A lysine, long and positively charged, stands beside a patch of nonpolar helical surface on the target, YcgZ, a two-component-system connector protein from Erwiniaceae. The binder is a nanobody of 123 residues. Every structure and binding change described here comes from a computer model's assessment of the interface, and none is measured.

Target sequence: MRNNTAGNPEAVNSSVTRLIMTSTPTQQETLGEIVVEILSAGKTLNRKSLCMSLLARADRASSAEVEQHYQKLIGLLLR

Starting nanobody: QVQLQESGGGLVQAGGSLRLSCAASERLSSILLVGWFRQAPGREREFLAQIVPRIGLTYYAESVKDRTTISRDNAKNTVYLEMNNLNADDTGIYFCAALLPSSDNGNGDFDYWGQGTQVTVSS

A model of the two together, with the target as the first chain:
Amino acid sequence: MRNNTAGNPEAVNSSVTRLIMTSTPTQQETLGEIVVEILSAGKTLNRKSLCMSLLARADRASSAEVEQHYQKLIGLLLR
Amino acid sequence: QVQLQESGGGLVQAGGSLRLSCAASERLSSILLVGWFRQAPGREREFLAQIVPRIGLTYYAESVKDRTTISRDNAKNTVYLEMNNLNADDTGIYFCAALLPSSDNGNGDFDYWGQGTQVTVSS
Repeated sequence: MRNNTAGNPEAVNSSVTRLIMTSTPTQQETLGEIVVEILSAGKTLNRKSLCMSLLARADRASSAEVEQHYQKLIGLLLR
Repeated sequence: QVQLQESGGGLVQAGGSLRLSCAASERLSSILLVGWFRQAPGREREFLAQIVPRIGLTYYAESVKDRTTISRDNAKNTVYLEMNNLNADDTGIYFCAALLPSSDNGNGDFDYWGQGTQVTVSS
């Protein structure tokens, strides 16, 4: 017996699922992680501490996409 | 600690260009930020541009961004400032400055300053 689902609705969901399943975190997620990390370590939260954390993460980035993600955040801090 | 030495100043014709160098006593990779500033006679010191030497990311003051370039050569421990289309308002002392990871300035301001190099734009 064949599947008789006409107009495959999974095709639309697959496109949305692909977008949702990207592995790169949002800028908010990354900044939130870094802020919690800095504050939990008892360090001062400022432009210097944020930039140092982002540079360290960029140095250890597993891909160019992840590295660019961190570099874009550094650019926001320089403004 | 770092020592900064500016060079490349002098007399420049209006409409001409300048290229300044800032030689650092430490490797640029150990410096978080390098910036260029200037101070015209009778005016407050003015930010021009800054760079993160490790990754080459730059930021420019809006008033000069269309004619100014900051760059670095990590092998030479040197940061450069180029500015084109000079006019009399560009006359002043140009300083480079650095922020190090070890700086103890709770707000992230530049801690180390060069002595400055004079630039004079003639008509």

Residues are numbered sequentially along each chain, without an antibody numbering scheme. Each variant is built on and compared with the incumbent, the best design so far. Substitutions are always in the nanobody, mostly in its binding loops, CDR1, CDR2 and CDR3.

Arg54 in CDR2 lies against the target's Leu55 and forms a salt bridge with its Asp59. What happens with leucine in place of Arg54?

Result: Predicted binding is greatly reduced, and the model cannot place the nanobody reliably. Leucine could suit a nonpolar neighbour but cannot pair with aspartate, so the lost charge is a plausible cause.

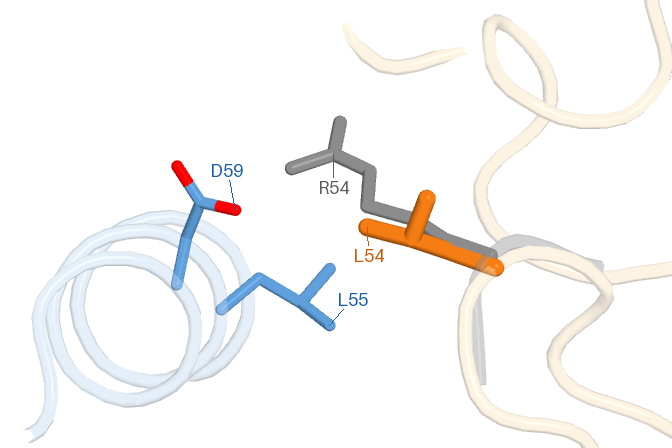
Leucine in place of Arg54 near the target's Leu55 and Asp59, with the old side chain gray, the new one orange and target residues blue. Dashes in these pictures mark polar contacts in a single prediction; a bond that most other predictions lack is treated as absent in the text.

Leu57 in CDR2 rests on the target's Ile74, Gly75 and Leu78, while Ser102 in CDR3 grazes its Lys48. How does a variant fare with phenylalanine in place of Leu57 and glycine in place of Ser102?

Result: It ranks far lower, with no dependable binding geometry. The ring may crowd the helix, or glycine may loosen CDR3; the two effects cannot be separated.

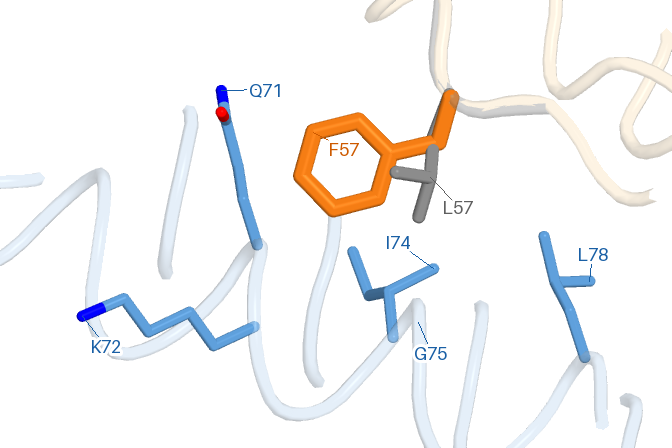
Phenylalanine in place of Leu57, overlaid on the earlier design's pose, near target residues Ile74, Gly75 and Leu78.

Leu32 in CDR1 contacts the target's Lys48, Cys51 and Met52, and the backbone of Gly108 in CDR3 hydrogen-bonds to its Arg47. What follows from glycine in place of Leu32 and tyrosine in place of Gly108?

Result: The pair is predicted to be severely damaging, and the docking becomes uncertain. Removing the leucine side chain probably leaves a gap, though tyrosine may also contribute.

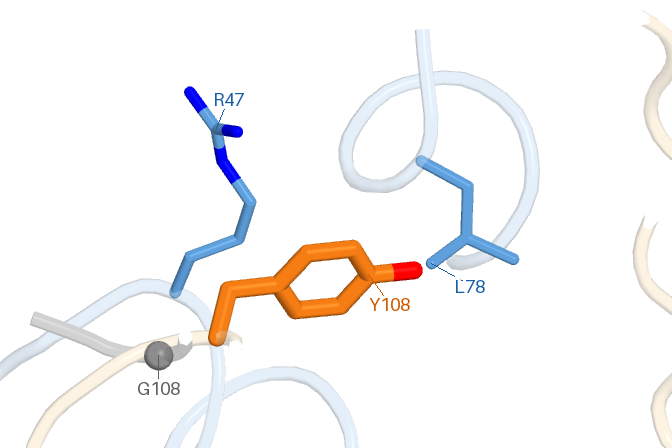
Tyrosine in place of Gly108, with the target's Arg47 and Leu78.

Leu99 in CDR3 only brushes the target's Lys48. What does aspartate in place of Leu99 do?

Result: Predicted binding is improved, and this variant becomes the incumbent. Asp99 forms a salt bridge with Lys48, which also gains a hydrogen bond from the backbone of the binder's Leu100. Charge pairing seems to outweigh the loss of backbone bonds from Pro101 and Gly108, and of Leu32's contact with the target's Cys51.

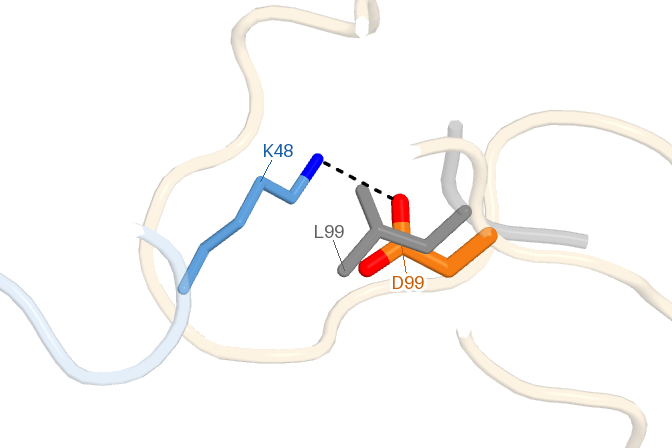
Aspartate in place of Leu99, beside the target's Lys48.

Ile55 in CDR2 nestles against the target's Leu55, Gln71 and Ile74, and Asp99 pairs with its Lys48. What is the effect of lysine in place of Ile55 and asparagine in place of Asp99?

Result: The predicted loss is large, and no trustworthy complex emerges. One substitution brings charge to a mostly nonpolar patch and the other removes a salt bridge, so either could be responsible.

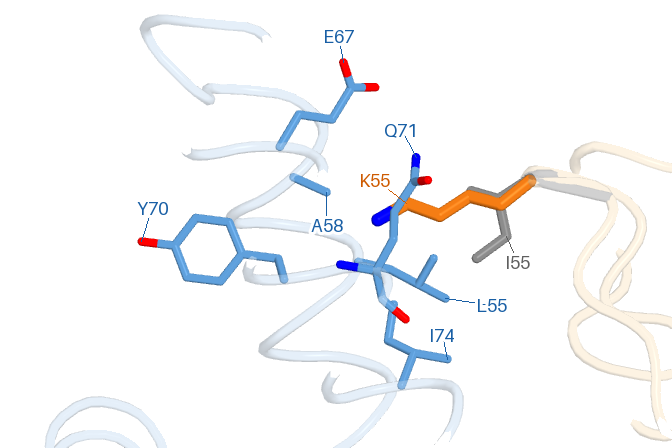
Lysine in place of Ile55, overlaid on the earlier design's pose, near target residues Leu55, Gln71 and Ile74.

In the incumbent, Leu32 touches the target's Lys48 and Met52. How does valine in place of Leu32 compare?

Result: It ranks much lower. Valine contacts Cys51 and Met52 but no longer Lys48, and new contacts from the binder's Val52 and Asp111 do not compensate. The position appears sensitive to shape as well as hydrophobicity.

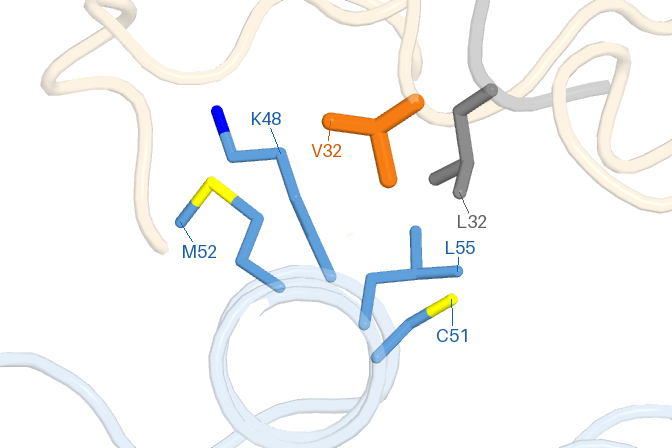
Valine in place of Leu32, with the target's Lys48, Cys51, Met52 and Leu55.

Ser103 in CDR3 hydrogen-bonds to the target's Lys48 through both backbone and side chain. What about tyrosine in place of Ser103?

Result: This substitution is expected to hurt. The backbone bond survives, but the side-chain bond disappears, perhaps because tyrosine holds its hydroxyl too far out. The loss is predicted even though the binder's Asp111 gains a salt bridge to Lys48.

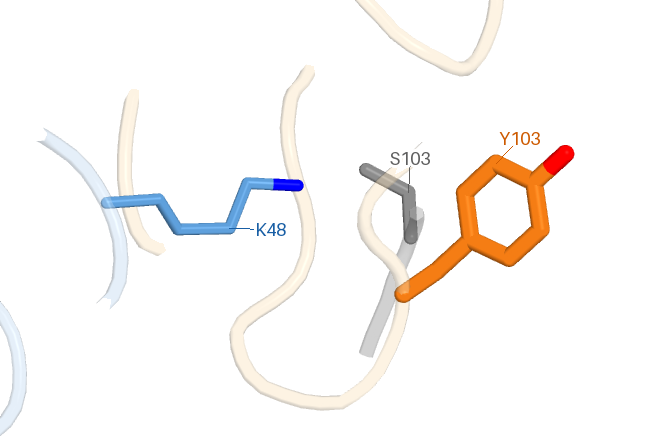
Tyrosine in place of Ser103, beside the target's Lys48.

Arg54 still has its salt bridge to the target's Asp59. What changes with lysine in place of Arg54?

Result: Predicted binding is essentially unchanged, and the incumbent stays. Lysine makes only marginal contact with Asp59. Set beside the leucine variant, this suggests that a positive charge nearby matters more than a precise bridge.

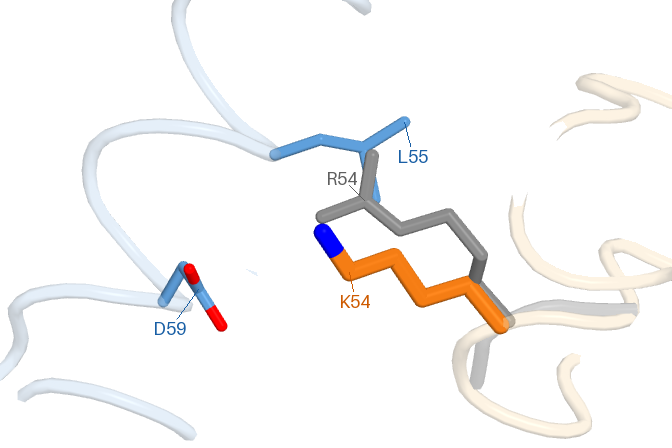
Lysine in place of Arg54, with the target's Leu55 and Asp59.

Leu28 in CDR1 has no persistent target contact, Ile55 meets the target's Leu55, Gln71 and Ile74, and Asn107 in CDR3 skims its Arg47. What comes of threonine in place of Leu28, leucine in place of Ile55 and aspartate in place of Asn107?

Result: The combination brings a large predicted loss. Thr28 makes no lasting contact, Asp107 settles against the target's Asn46, and the new leucine loses Ile74. Isoleucine's branching may fit better, but no variant tests that alone.

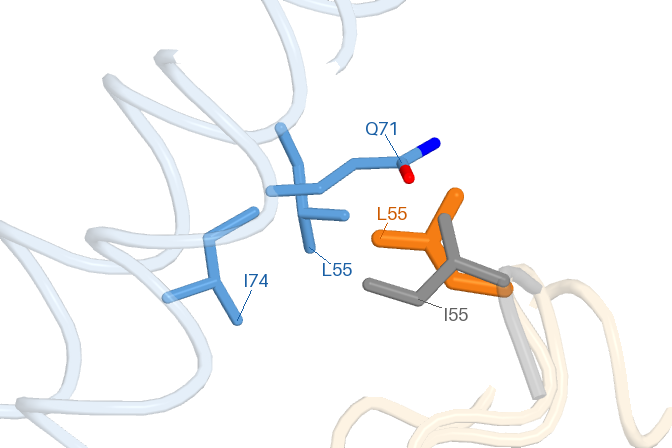
Leucine in place of Ile55, with the target's Leu55, Gln71 and Ile74.

In CDR2, Val52 lightly touches the target's Leu78, and Tyr59 leans on its Arg79. How do threonine in place of Val52 and tryptophan in place of Tyr59 fare together?

Result: Predicted binding is sharply reduced, and the nanobody's position is unresolved. A hydroxyl beside a leucine, a bulkier ring, or both may disturb the fit.

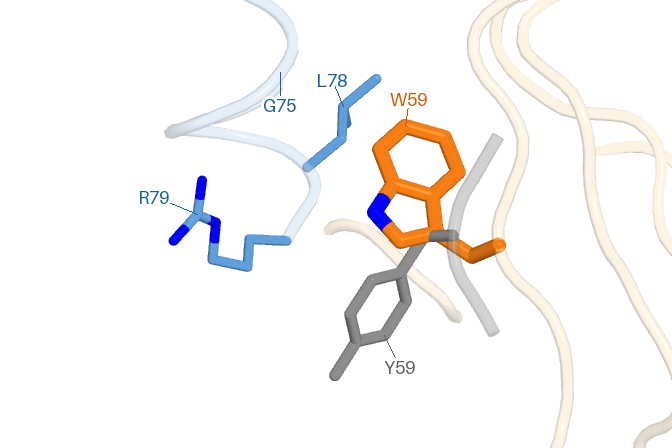
Tryptophan in place of Tyr59, near the target's Gly75, Leu78 and Arg79.

In CDR3, Gly106 grazes the target's Asn46, Arg47 and Lys48, Asn107 grazes Arg47, and Gly108 now has no stable contact. What happens with glutamate in place of Gly106, aspartate in place of Asn107 and phenylalanine in place of Gly108?

Result: The trio is predicted to be advantageous and is carried forward. Phe108 packs against the target's Arg47, Lys48, Cys51, Leu77 and Leu78. Asp107 lies against Asn46 and hydrogen-bonds to the backbone of Arg47 and Lys48, while Glu106 makes only slight contact. The binder's Leu33 and Gln50 release Leu78 as Val52 and Leu57 engage it. Burying a ring and bringing acids to a basic patch could both help, so the credit is shared.

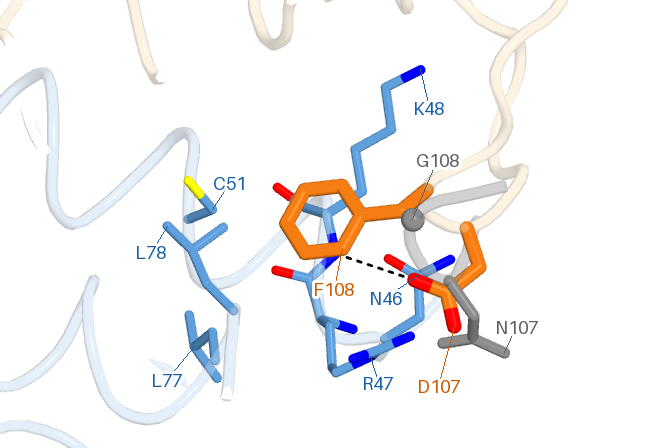
Phenylalanine in place of Gly108 and aspartate in place of Asn107, with target residues Asn46, Arg47, Lys48, Cys51, Leu77 and Leu78.

Leu32 contacts the target's Lys48 and Met52, Tyr59 lies along its Arg79 and bonds to that backbone, and Asp107 holds the stretch from Asn46 to Lys48. What follows from methionine in place of both Leu32 and Tyr59, with glycine in place of Asp107?

Result: The variant ranks far lower. Met32 trades Lys48 for Cys51, Met59 touches Leu78 and Arg79 without the hydrogen bond, and Gly107 scarcely reaches Lys48. The lost polar bonds are a likely cost, though position 32 has already proved sensitive.

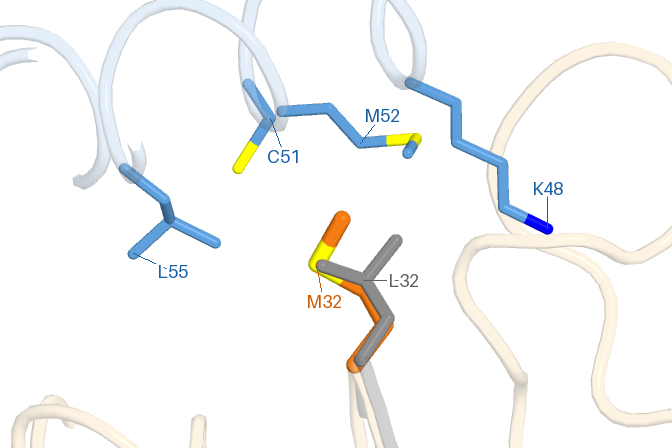
Methionine in place of Leu32, with the target's Lys48, Cys51, Met52 and Leu55.

Leu33 in CDR1 now only brushes the target's Leu78, Arg54 brushes its Leu55, and Ser103 has no regular partner. What is the effect of phenylalanine in place of Leu33, leucine in place of Arg54 and aspartate in place of Ser103?

Result: The set is expected to hurt badly, and the model settles on no convincing arrangement. The sparse contacts explain little, but leucine at position 54 was predicted to be damaging by itself earlier.

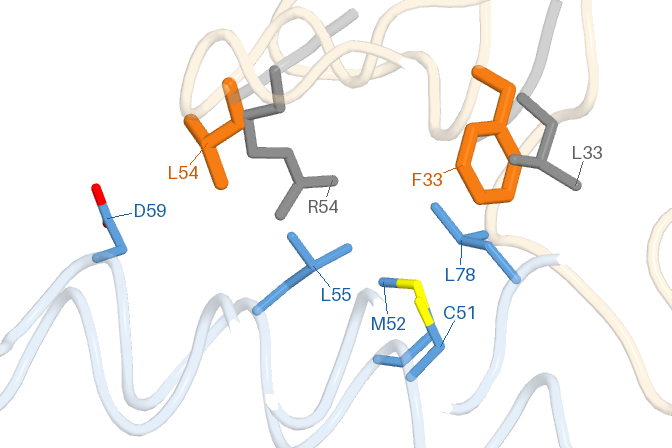
Leucine in place of Arg54 and phenylalanine in place of Leu33, near target residues Leu55, Asp59 and Leu78.

Arg54 skims the target's Leu55, Asp99 pairs with its Lys48, and Asp107 bonds to the backbone of Arg47 and Lys48. How does a variant rank with glutamine in place of Arg54, serine in place of Asp99 and glutamate in place of Asp107?

Result: Much lower. Gln54 rests on Leu55, but Ser99 loses the salt bridge and Glu107 the backbone bonds. Glutamate keeps the charge yet may be too long for that geometry; its share of the loss is unknown.

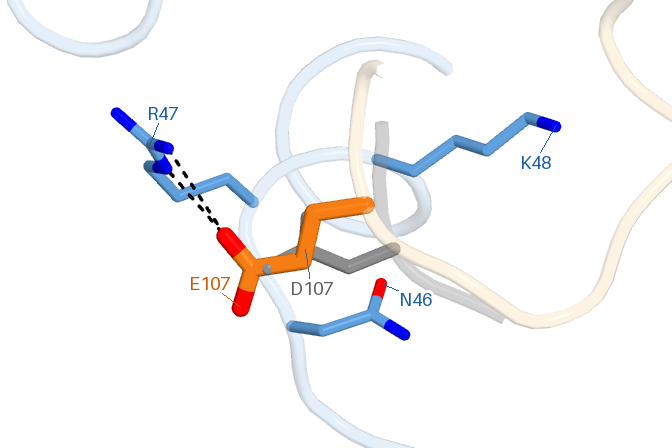
Glutamate in place of Asp107, with the target's Asn46, Arg47 and Lys48.

Leu57 covers the target's Ile74 and Leu78, Asp99 pairs with its Lys48, and Phe108 sits among Arg47, Lys48, Cys51, Leu77 and Leu78. What about phenylalanine in place of Leu57, glycine in place of Asp99 and valine in place of Phe108?

Result: A large loss is predicted, with no credible docking. Glycine cannot form a salt bridge, valine probably underfills the ring's space, and Phe57 may crowd its neighbours. None can be singled out.

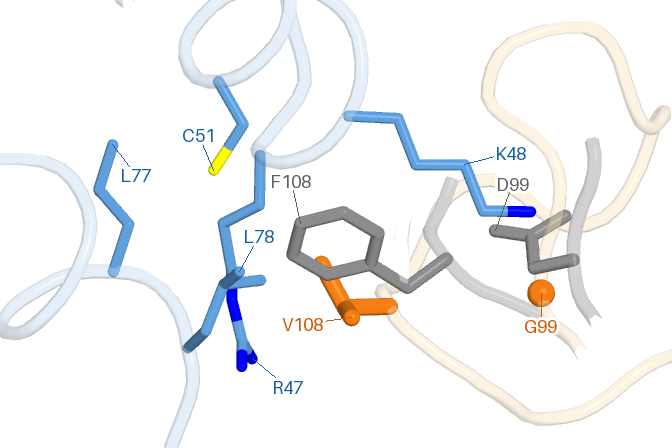
Valine in place of Phe108 and glycine in place of Asp99, with target residues Arg47, Lys48, Cys51, Leu77 and Leu78.

Leu32 remains against the target's Lys48 and Met52. What does tyrosine in place of Leu32 do?

Result: Predicted binding is strongly reduced. Tyrosine keeps both contacts and adds the target's Cys51 and Leu55, but the binder's Val52 and Leu57 lose their hold on Leu78. The larger ring may shift the nanobody, gaining local contacts at the expense of overall fit.

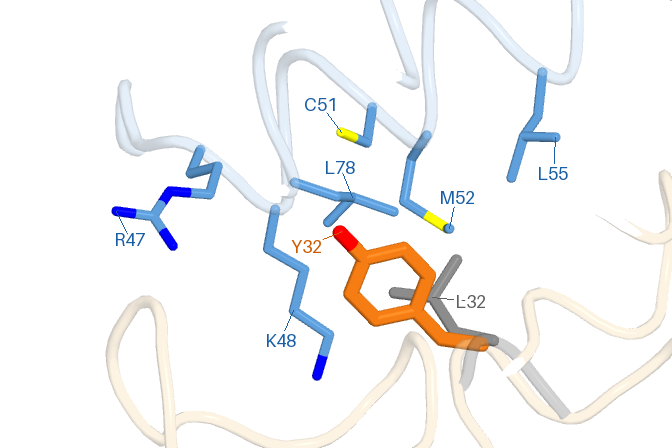
Tyrosine in place of Leu32, with target residues Lys48, Cys51, Met52 and Leu55.

Leu100 in CDR3 hydrogen-bonds to the target's Lys48 through its backbone. How does glutamine in place of Leu100 compare?

Result: It is predicted to be tolerated, with no clear gain, so leucine stays. The bond persists, and Arg54 regains its bridge to the target's Asp59. A backbone contact presumably depends little on the side chain.

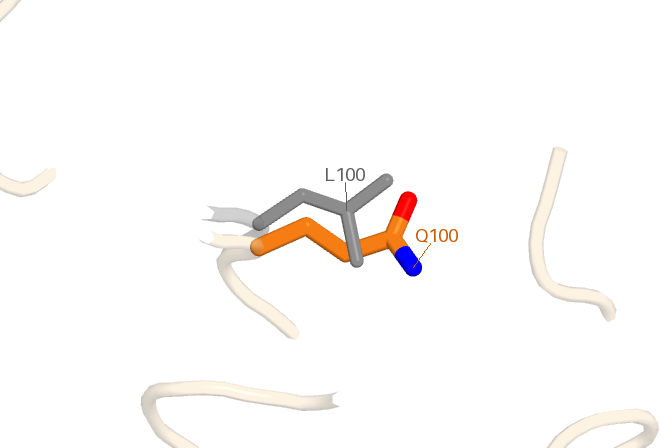
Glutamine in place of Leu100, with no target residue close enough to be drawn.

Neither Pro53 in CDR2 nor Phe110 in CDR3 keeps steady contact with the target. What happens with valine in place of Pro53 and tyrosine in place of Phe110?

Result: The variant ranks higher and takes over as incumbent. Neither new residue engages the target, but the binder's framework residue Phe47 now meets the target's Arg79, and Gln50 hydrogen-bonds to that arginine's backbone. An indirect adjustment of the loops is possible, though the contacts do not reveal which substitution is responsible.

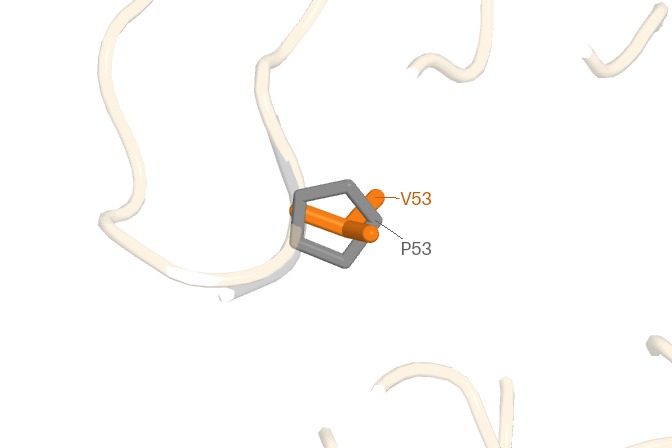
Valine in place of Pro53, with no target residue close enough to be drawn.

This last incumbent is the best design overall. It carries Val53, Asp99, Glu106, Asp107, Phe108 and Tyr110, ranks far above the start, and has a confidently predicted interface in which Glu106 also forms a salt bridge with the target's Lys48.

Final nanobody: QVQLQESGGGLVQAGGSLRLSCAASERLSSILLVGWFRQAPGREREFLAQIVVRIGLTYYAESVKDRTTISRDNAKNTVYLEMNNLNADDTGIYFCAADLPSSDNEDFDYDYWGQGTQVTVSS

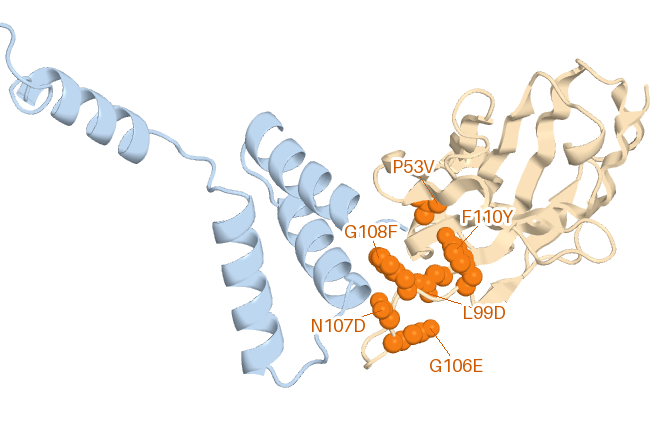
The whole final complex, with the target pale blue, the nanobody pale orange and the side chains that differ from the start as orange spheres.

The predictions favor a binder that surrounds the target's Lys48 with acidic side chains and backbone hydrogen bonds. Aspartate at binder position 99 has the clearest support, since it helps as a single substitution. Glu106, the short acid Asp107 and the ring of Phe108, which reaches the target's Cys51 and Leu77, are supported as a group, as is the pair Val53 and Tyr110.

Along the nonpolar surface, the predictions favor medium-sized aliphatic residues: leucine at 32 against the target's Met52, and Val52, Ile55 and Leu57 over its Leu55, Ile74 and Leu78. The binder's Phe47, Gln50 and Tyr59 attend to the target's Arg79, and position 54 appears to prefer a positive charge near its Asp59.

The clearest things to avoid are a smaller or aromatic residue at 32, leucine at 54 and tyrosine at 103. Variants that remove the acid at 99 or alter the CDR2 packing residues also rank far lower, though always with other substitutions present. Extra contacts alone do not ensure a predicted gain.